The target is an HTH myb-type domain-containing protein from Glomeraceae.

Target sequence: MKKKFSPVVDSIIKRGMSKGDHQPRRFARISKCLPQYNPKQIRNRWREKLDPNLCHDPLSEREKQFIIQWISISKMKQKNDRISWVCLRHDLKTKFYITRPENVLKNYWYSRQRRLGEPAREGPSNKPAIPYLLNY

Starting minibinder sequence: SERARRRMRRRLERLFRRILVRQGISPSSAEGRAQLAEAFAMAEVMFYGELSYKDGPLAPLRRRMLRAAQ

Modelled complex:
Amino acid sequence: MKKKFSPVVDSIIKRGMSKGDHQPRRFARISKCLPQYNPKQIRNRWREKLDPNLCHDPLSEREKQFIIQWISISKMKQKNDRISWVCLRHDLKTKFYITRPENVLKNYWYSRQRRLGEPAREGPSNKPAIPYLLNY
Amino acid sequence: SERARRRMRRRLERLFRRILVRQGISPSSAEGRAQLAEAFAMAEVMFYGELSYKDGPLAPLRRRMLRAAQ
């Protein structure tokens, strides 16, 4: 369940991220000013919503193709279904110079998988005869 | 071994062609061949590290797809 972040909390996070250049301890430091949030929650808010380098535009067709190919290759290499969203985000930034929220990448992939997993419809017939024989 | 590399090349080619077909893109079209070449370049990096100065295991297939996309 996502925690709610108010504009006041967001402003505190943004101000904390603009101070100094020491990335590893920034979230712990900001967490001290926001006792209701741990450093992981603050980091997630920054990486998903607040970082000014984030692109919030719709994914381009080239980015969608990259995501599909990247995940497909990764699954073939790793022999499991785990997807490293951190690595995908990093490689997408390397290729396109665009930083995307990880949830945008996740939502695109799983939405596509749901669409592709739906069975073919044959109008009012209650038994599809041909698609099952061509099951892939 | 060379046998294992040939198997991997065939698997990757079948995978990428299937992906294109599901997207409504003919693998034999100029766009399809350009996307195959990009996919093989990505697989080269992910499976075998950065592309070497010379050839990697997938470089001949990638070059073939690039020539056909011209």

Every structure and effect reported here is computed, not measured.

The first mutant is p.Arg11Tyr/p.Leu12Tyr, replacing two helix 1 residues that rest against target Met76. The substitutions are predicted to destabilize the complex severely. No reliable pose emerges to explain this, though two adjacent aromatic rings may be too bulky here.

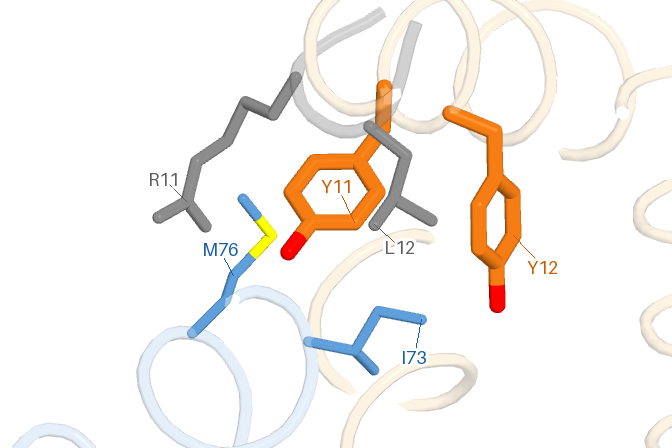
Close-up of p.Arg11Tyr/p.Leu12Tyr laid onto the baseline pose, with old side chains in gray, new ones in orange and target Ile73 and Met76 in blue. In every panel, a dashed line is a polar contact in that particular model; a bond that most other predictions lack is treated as absent in the text.

In p.Arg11Lys/p.Phe47Leu, the original arginine touches target Met76, and the phenylalanine, in helix 2, touches target Ile73, Met76 and Lys77. Predicted binding is about level with the baseline, which remains the starting design. In a shifted pose, Lys11 still meets Met76, while Leu47 keeps Ile73 and Lys77. Preserving the charge at one site and the hydrophobic character at the other probably makes the pair tolerable.

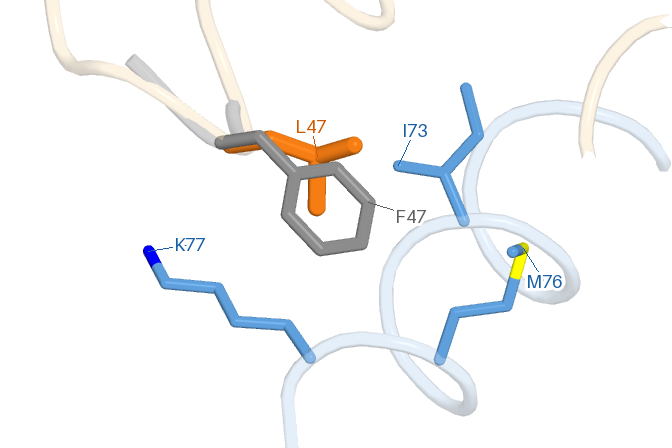
The p.Phe47Leu substitution beside target Ile73, Met76 and Lys77.

Next is p.Leu15Tyr/p.Ile19His in helix 1, where Leu15 lies against target Met76 and Ile19 against target Ile68. One would expect this mutant to bind far more weakly than the baseline. It cannot be placed on the target with confidence. More polar rings may suit these hydrophobic partners poorly, but neither substitution is tested alone.

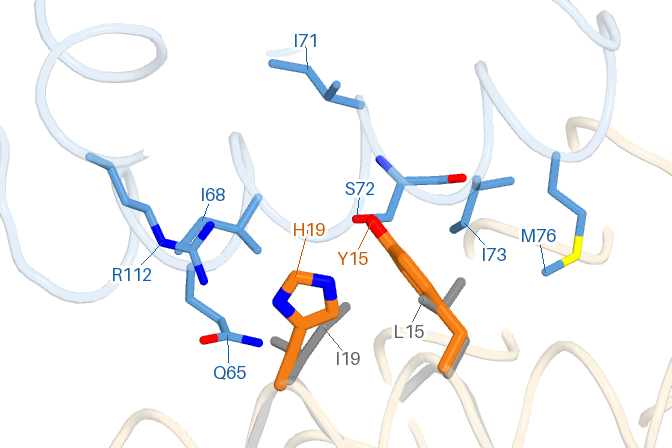
The p.Leu15Tyr/p.Ile19His mutant laid onto the baseline pose, near target Ile68, Ser72 and Met76.

The mutant p.Arg22Glu/p.Ala34Arg/p.Met42Leu spans two helices. Arg22 in helix 1 grazes target Leu116; in helix 2, Ala34 has no steady partner and Met42 sits among target Phe66, Gln69, Trp70 and Ile73. The modelled outcome is a large stabilization of the complex, and this mutant becomes the baseline.

Leu42 keeps the same neighbours, Glu22 lightly touches target Arg112 and Leu116, and Arg34 lies near the like charge of target Arg62. As the pose shifts, binder Glu38 trades a salt bridge with target Lys95 for a hydrogen bond to target Gln65. Leucine may fit the largely hydrophobic patch better than flexible methionine, and glutamate may suit the nearby Arg112, but the gain belongs to the set.

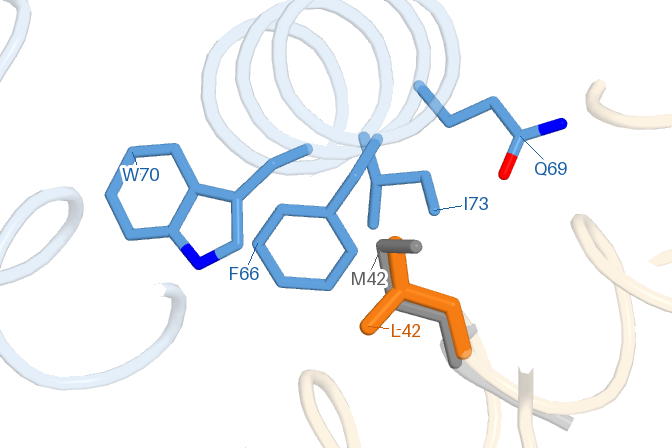
The p.Met42Leu substitution among target Phe66, Gln69, Trp70 and Ile73.

With p.Phe47Arg/p.Gln70Trp, the residues replaced are a phenylalanine now resting on target Ile73 and Lys77 and a terminal glutamine with no lasting contact. Computed binding is roughly at parity with the baseline, so neither substitution is kept. The pose moves, and Arg47 only brushes Lys77, while Trp70 lies against target Arg62, Gln65, Phe66, Lys95 and Phe96. Binder Tyr53 also reaches target His90, and binder Arg67 hydrogen-bonds to the backbone of target Thr94. These additions may offset the packing lost at position 47.

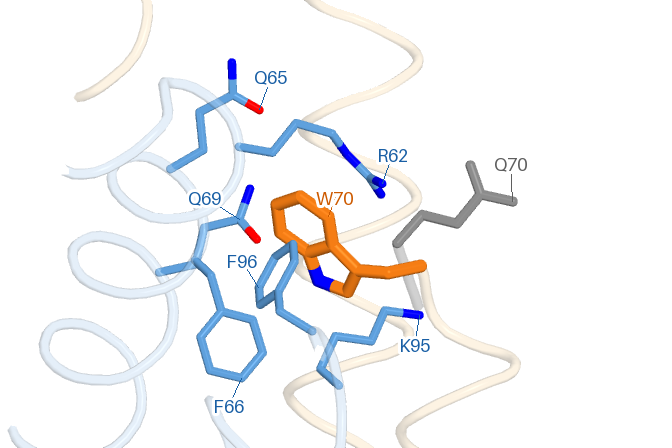
The p.Gln70Trp substitution with target Arg62, Gln65, Phe66, Lys95 and Phe96.

In p.Leu42Met/p.Phe47Leu, methionine returns to the site amid target Phe66, Gln69, Trp70 and Ile73, and leucine replaces the ring on target Ile73 and Lys77. This mutant is expected to bind more weakly than the baseline. Both positions keep their partners, but the pose shifts and binder Glu38 loses its hydrogen bond to target Gln65. Since Leu47 is tolerated in an earlier background, Met42 is the likelier cause, perhaps by changing how helix 2 sits.

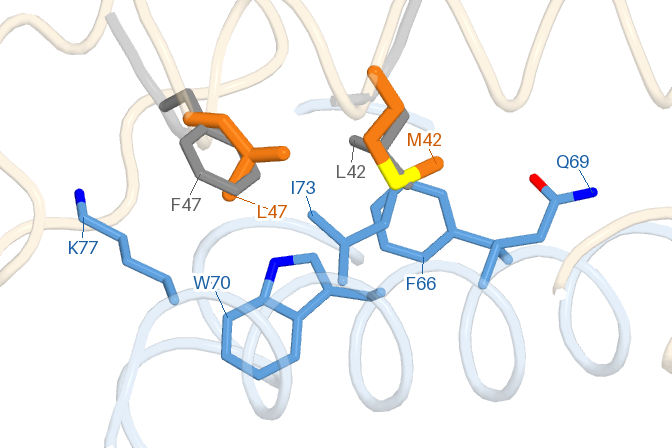
The p.Leu42Met/p.Phe47Leu pair with target Phe66, Gln69, Trp70, Ile73 and Lys77.

The mutant p.Ala39Lys/p.Ala43Gly/p.Leu66Val alters two helix 2 alanines, facing target Gln69 and Ile73 respectively, and a helix 3 leucine that skims target Lys95. The predicted outcome is a much less stable complex. Lys39 hydrogen-bonds with target Gln65 and Gln69, but Gly43 makes little contact and Val66 none that persists. In the altered pose, binder Leu12, Gln23 and Met46 gain contacts, while Gln35 and Glu38 lose interactions with those target glutamines. Lysine may crowd a close approach between helices, and glycine may weaken helix 2.

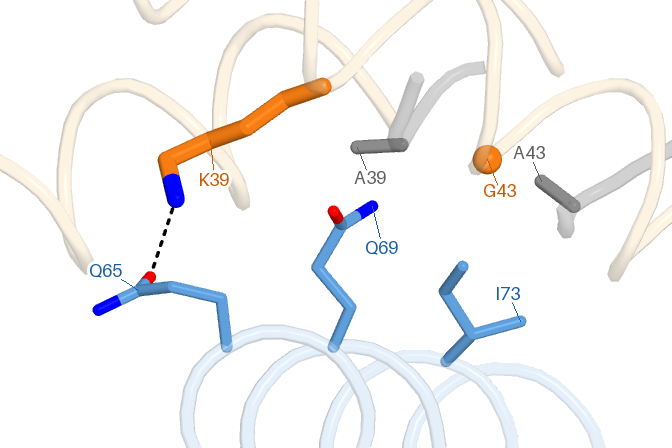
The p.Ala39Lys/p.Ala43Gly substitutions opposite target Gln65, Gln69 and Ile73.

All of p.Leu42Glu/p.Phe47Val/p.Tyr53Glu falls in helix 2. Leu42 occupies the patch around target Trp70, Phe47 meets target Ile73 and Lys77, and Tyr53 meets target Cys87. Modelled binding shows a large loss relative to the baseline. There is no dependable pose, but burying a carboxylate at position 42 is plausibly costly, as is removing both aromatic rings.

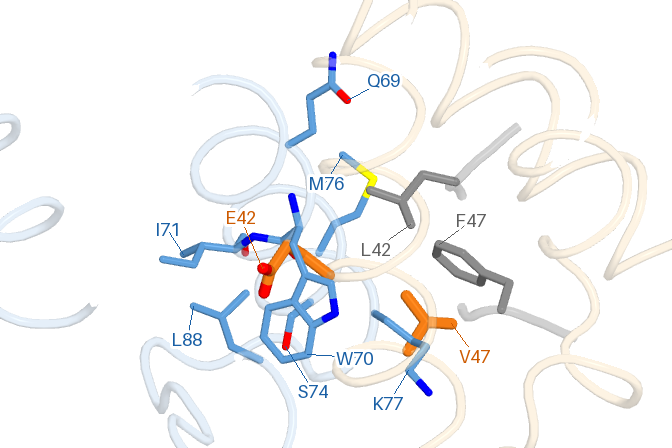
The p.Leu42Glu/p.Phe47Val substitutions laid onto the baseline pose, near target Gln69, Trp70, Met76 and Lys77.

In p.Gln23His/p.Leu42Val/p.Glu50Asp, the old helix 1 glutamine just reaches target Ile68 and Arg112. In helix 2, Leu42 sits by target Phe66 and Trp70, and Glu50 has no steady partner. One would expect far weaker binding than with the baseline. The mutant's placement is uncertain; valine may be too short for the patch, and both valine and aspartate favor helices less than the residues they replace.

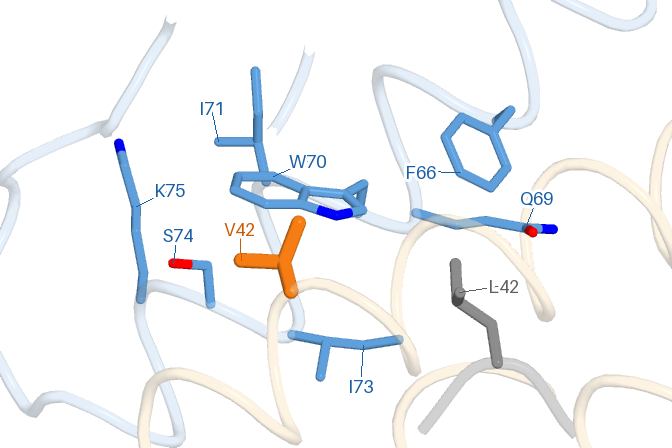
The p.Leu42Val substitution laid onto the baseline pose, with target Phe66, Gln69, Trp70 and Ile73.

The pair p.Leu42Phe/p.Tyr53Lys replaces the same leucine by target Trp70 and the tyrosine on target Cys87. It is predicted to destabilize the complex greatly. No trustworthy pose results. Phenylalanine may be too large despite being hydrophobic, although the lysine could also be responsible.

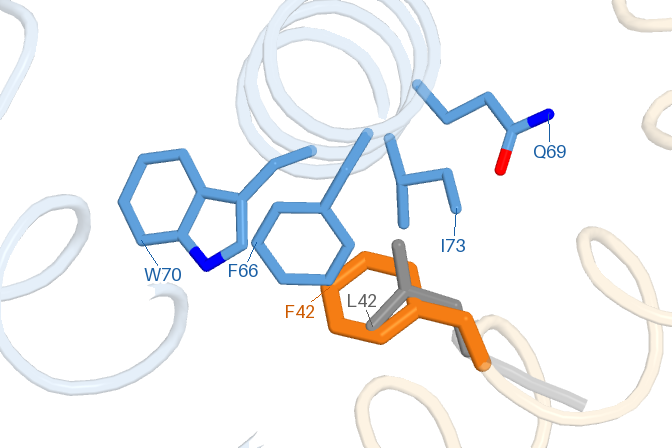
The p.Leu42Phe substitution with target Phe66, Gln69, Trp70 and Ile73.

Next comes p.Glu38Thr/p.Gln70Asp. Glu38 in helix 2 forms a salt bridge with target Arg62 and a hydrogen bond with target Gln65, while the binder's Gln70 holds no steady contact. Computed binding falls far below the baseline. The new contacts cannot be read with confidence, but short, neutral threonine cannot form the salt bridge, which is a plausible cause. A cost from the terminal aspartate is not excluded.

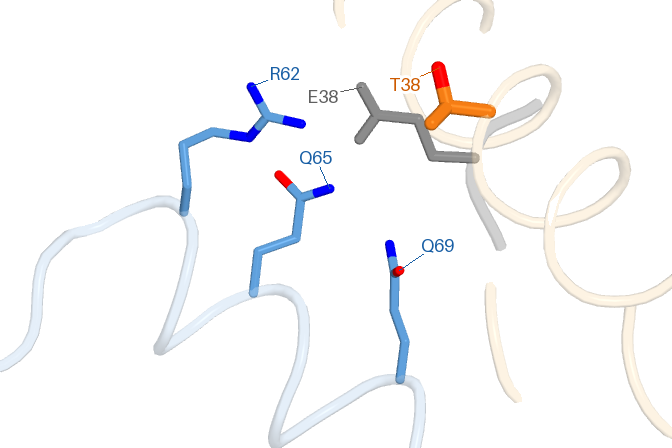
The p.Glu38Thr substitution laid onto the baseline pose, with target Arg62, Gln65 and Gln69.

The mutant p.Gln35Tyr/p.Phe47Thr/p.Glu50Asp again changes helix 2. Gln35 lies against target Gln65 and makes a backbone hydrogen bond with target Gln69, Phe47 covers target Ile73 and Lys77, and Glu50 is unpartnered. The expectation is weaker binding than the baseline. Tyr35 touches both glutamines without that hydrogen bond, Thr47 scarcely reaches Lys77, and Asp50 stays free. The pose shifts and binder Glu38 loses its bond to Gln65, so lost polar contacts and lost packing may both contribute.

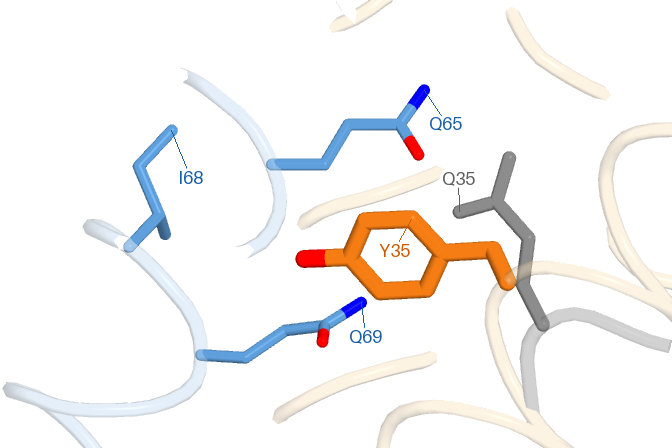
The p.Gln35Tyr substitution beside target Gln65, Ile68 and Gln69.

In p.Val21Arg/p.Gly56Glu, the old residues lie in helices 1 and 3, and neither steadily touches the target. The substitutions are predicted to stabilize the complex, and both are carried into the new baseline. Neither new side chain finds a lasting target partner, although binder Glu50 now rests against target Lys77. The contacts do not directly explain the gain. Arginine and glutamate both favor helices more than the residues they replace, so a steadier binder fold is one possibility.

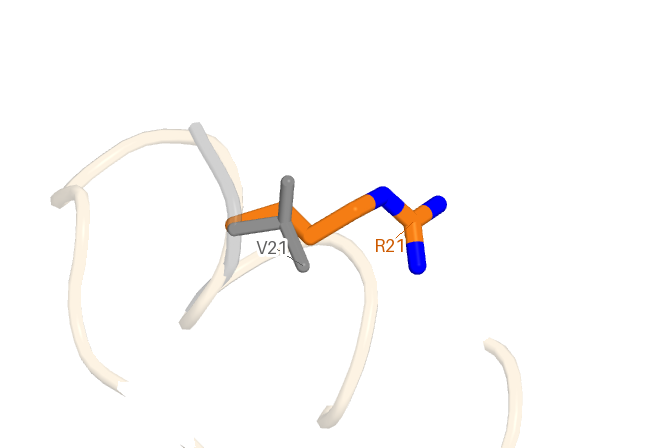
The p.Val21Arg substitution, with no target residue near enough to draw.

The mutant p.Glu31Arg/p.Gln35Phe/p.Arg67Leu involves helices 2 and 3. Glu31 brushes target Gln65, Gln35 hydrogen-bonds with target Gln65 and Gln69, and Arg67 hydrogen-bonds to target Tyr97 and the backbone of Thr94. The result for predicted binding is a loss relative to the baseline. Arg31 has no steady partner, Phe35 keeps the backbone bond with Gln69 but not the bond to Gln65, and Leu67 merely leans on Thr94 and Tyr97. Binder Glu22 also leaves target Leu116, and binder Glu50 loses a salt bridge with target Lys77. Nonpolar packing seems a poor replacement for these hydrogen bonds.

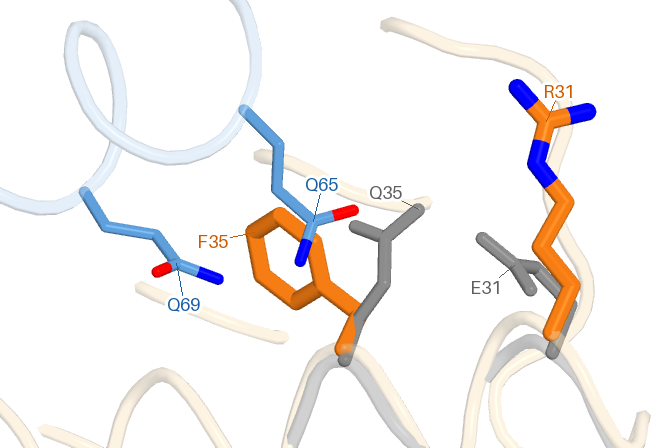
The p.Glu31Arg/p.Gln35Phe substitutions near target Gln65 and Gln69.

For p.Leu15Thr/p.Ala43Ile/p.Gln70Glu, the baseline has Leu15 on target Ser72 and Met76, Ala43 on target Ile73, and Gln70 just touching target Lys95. One would expect this mutant to bind much more weakly. Thr15 retains only a faint touch on Met76, while Ile43 and Glu70 keep their predecessors' partners. Binder Met8, Leu12 and Phe16 gain contacts, but binder Glu22 loses its salt bridge with target Arg112 and its packing against Leu116. Threonine probably covers Met76 poorly, and isoleucine may crowd position 43.

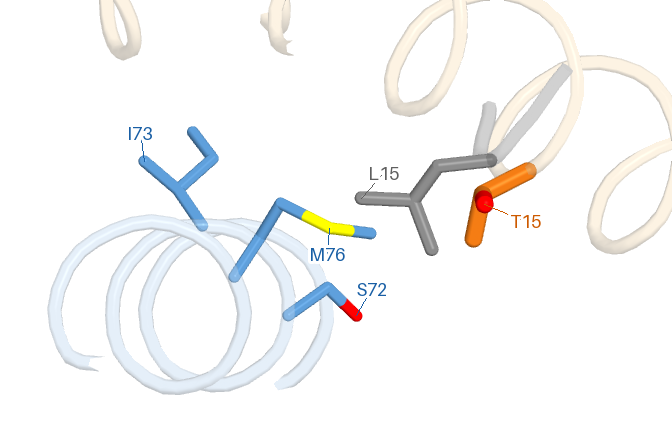
The p.Leu15Thr substitution with target Ser72, Ile73 and Met76.

The mutant p.Arg34Glu/p.Arg62Ser/p.Arg67Ile replaces three binder arginines. Arg34 hydrogen-bonds to target Gln65 close to the target's own Arg62; in helix 3, binder Arg62 forms a salt bridge with target Asp91, and Arg67 bonds to target Thr94 and Tyr97. The modelled complex is strongly destabilized, and no pose is convincing. Any relief of charge repulsion at position 34 is presumably outweighed by removing the arginines' polar contacts.

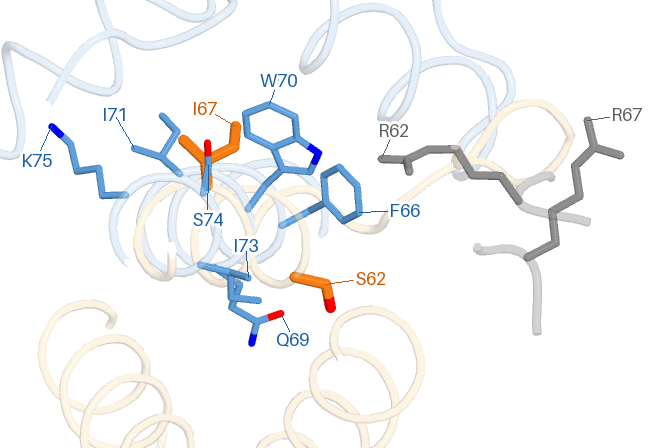
The p.Arg62Ser/p.Arg67Ile substitutions laid onto the baseline pose, with target Phe66, Gln69, Trp70 and Ile73 among the residues drawn.

In p.Leu15Val/p.Phe47Arg/p.Ala69Ser, the old leucine meets target Ser72 and Met76, the phenylalanine meets target Ile73 and Lys77, and the helix 3 alanine grazes target Lys95. Computed binding shows a loss against the baseline. Val15 keeps only Met76, Arg47 hardly touches Lys77, and Ser69 skims target His22. The pose shifts: binder Phe16, Arg62 and Arg63 pick up target Gln69, Cys87 and Val86 respectively, but Arg63 and Leu66 leave target Thr94, and Leu66 also leaves target Asp91. Thinner hydrophobic packing at positions 15 and 47 is a likely contributor.

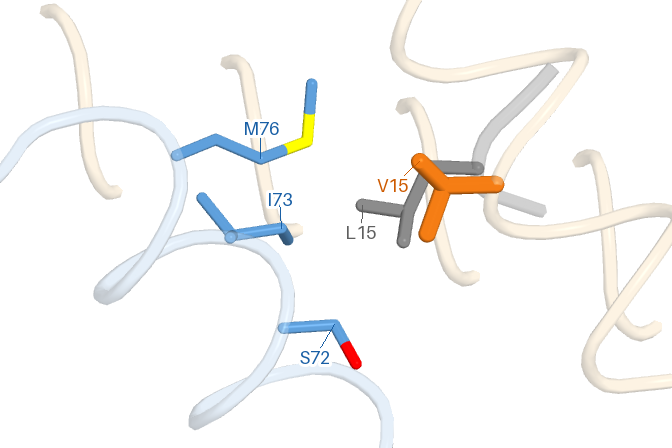
The p.Leu15Val substitution with target Ser72, Ile73 and Met76.

The best design overall is p.Val21Arg/p.Arg22Glu/p.Ala34Arg/p.Met42Leu/p.Gly56Glu, which has a confidently modelled interface and is predicted to bind far better than the start.

Final sequence: SERARRRMRRRLERLFRRILREQGISPSSAEGRRQLAEAFALAEVMFYGELSYKDEPLAPLRRRMLRAAQ

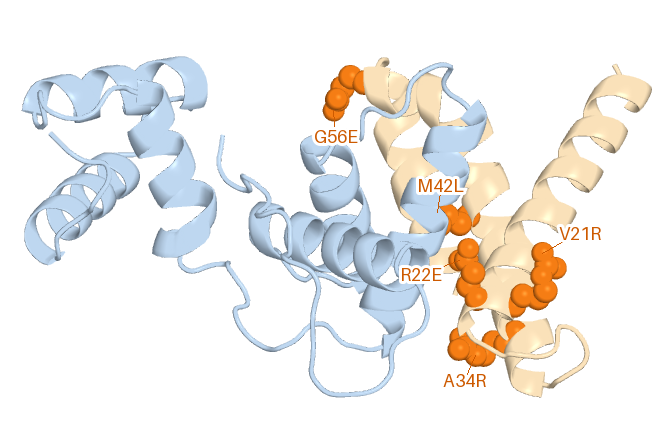
The whole final complex, with the target in pale blue, the binder in pale orange and side chains that differ from the start as orange spheres.

The predictions favor a closely fitted hydrophobic centre with polar contacts around it, though each residue's role is inferred from combined substitutions. Binder position 42 does best with leucine against target Phe66, Gln69, Trp70 and Ile73, flanked by small alanines at 39 and 43. Binder Leu12, Leu15, Phe16, Ile19, Met46 and Phe47 extend the cover over target Ile68, Ile73 and Met76, with some latitude at 47.

Around this centre, the favored design pairs Glu22, Glu38 and Glu50 with target Arg112, Arg62 and Lys77, and offers target Gln65 hydrogen bonds from Arg34, Gln35 and Glu38. In helix 3, binder Arg62 meets target Asp91 and binder Arg67 meets target Thr94 and Tyr97. Charged, helix-friendly residues at binder positions 21 and 56 appear to help from outside the interface.

The predictions argue against combinations that put polar rings on the contact face of helix 1, shorten Leu15, change the size or charge of Leu42, replace the closely packed alanines, or strip the polar contacts from binder positions 35, 38, 62 and 67.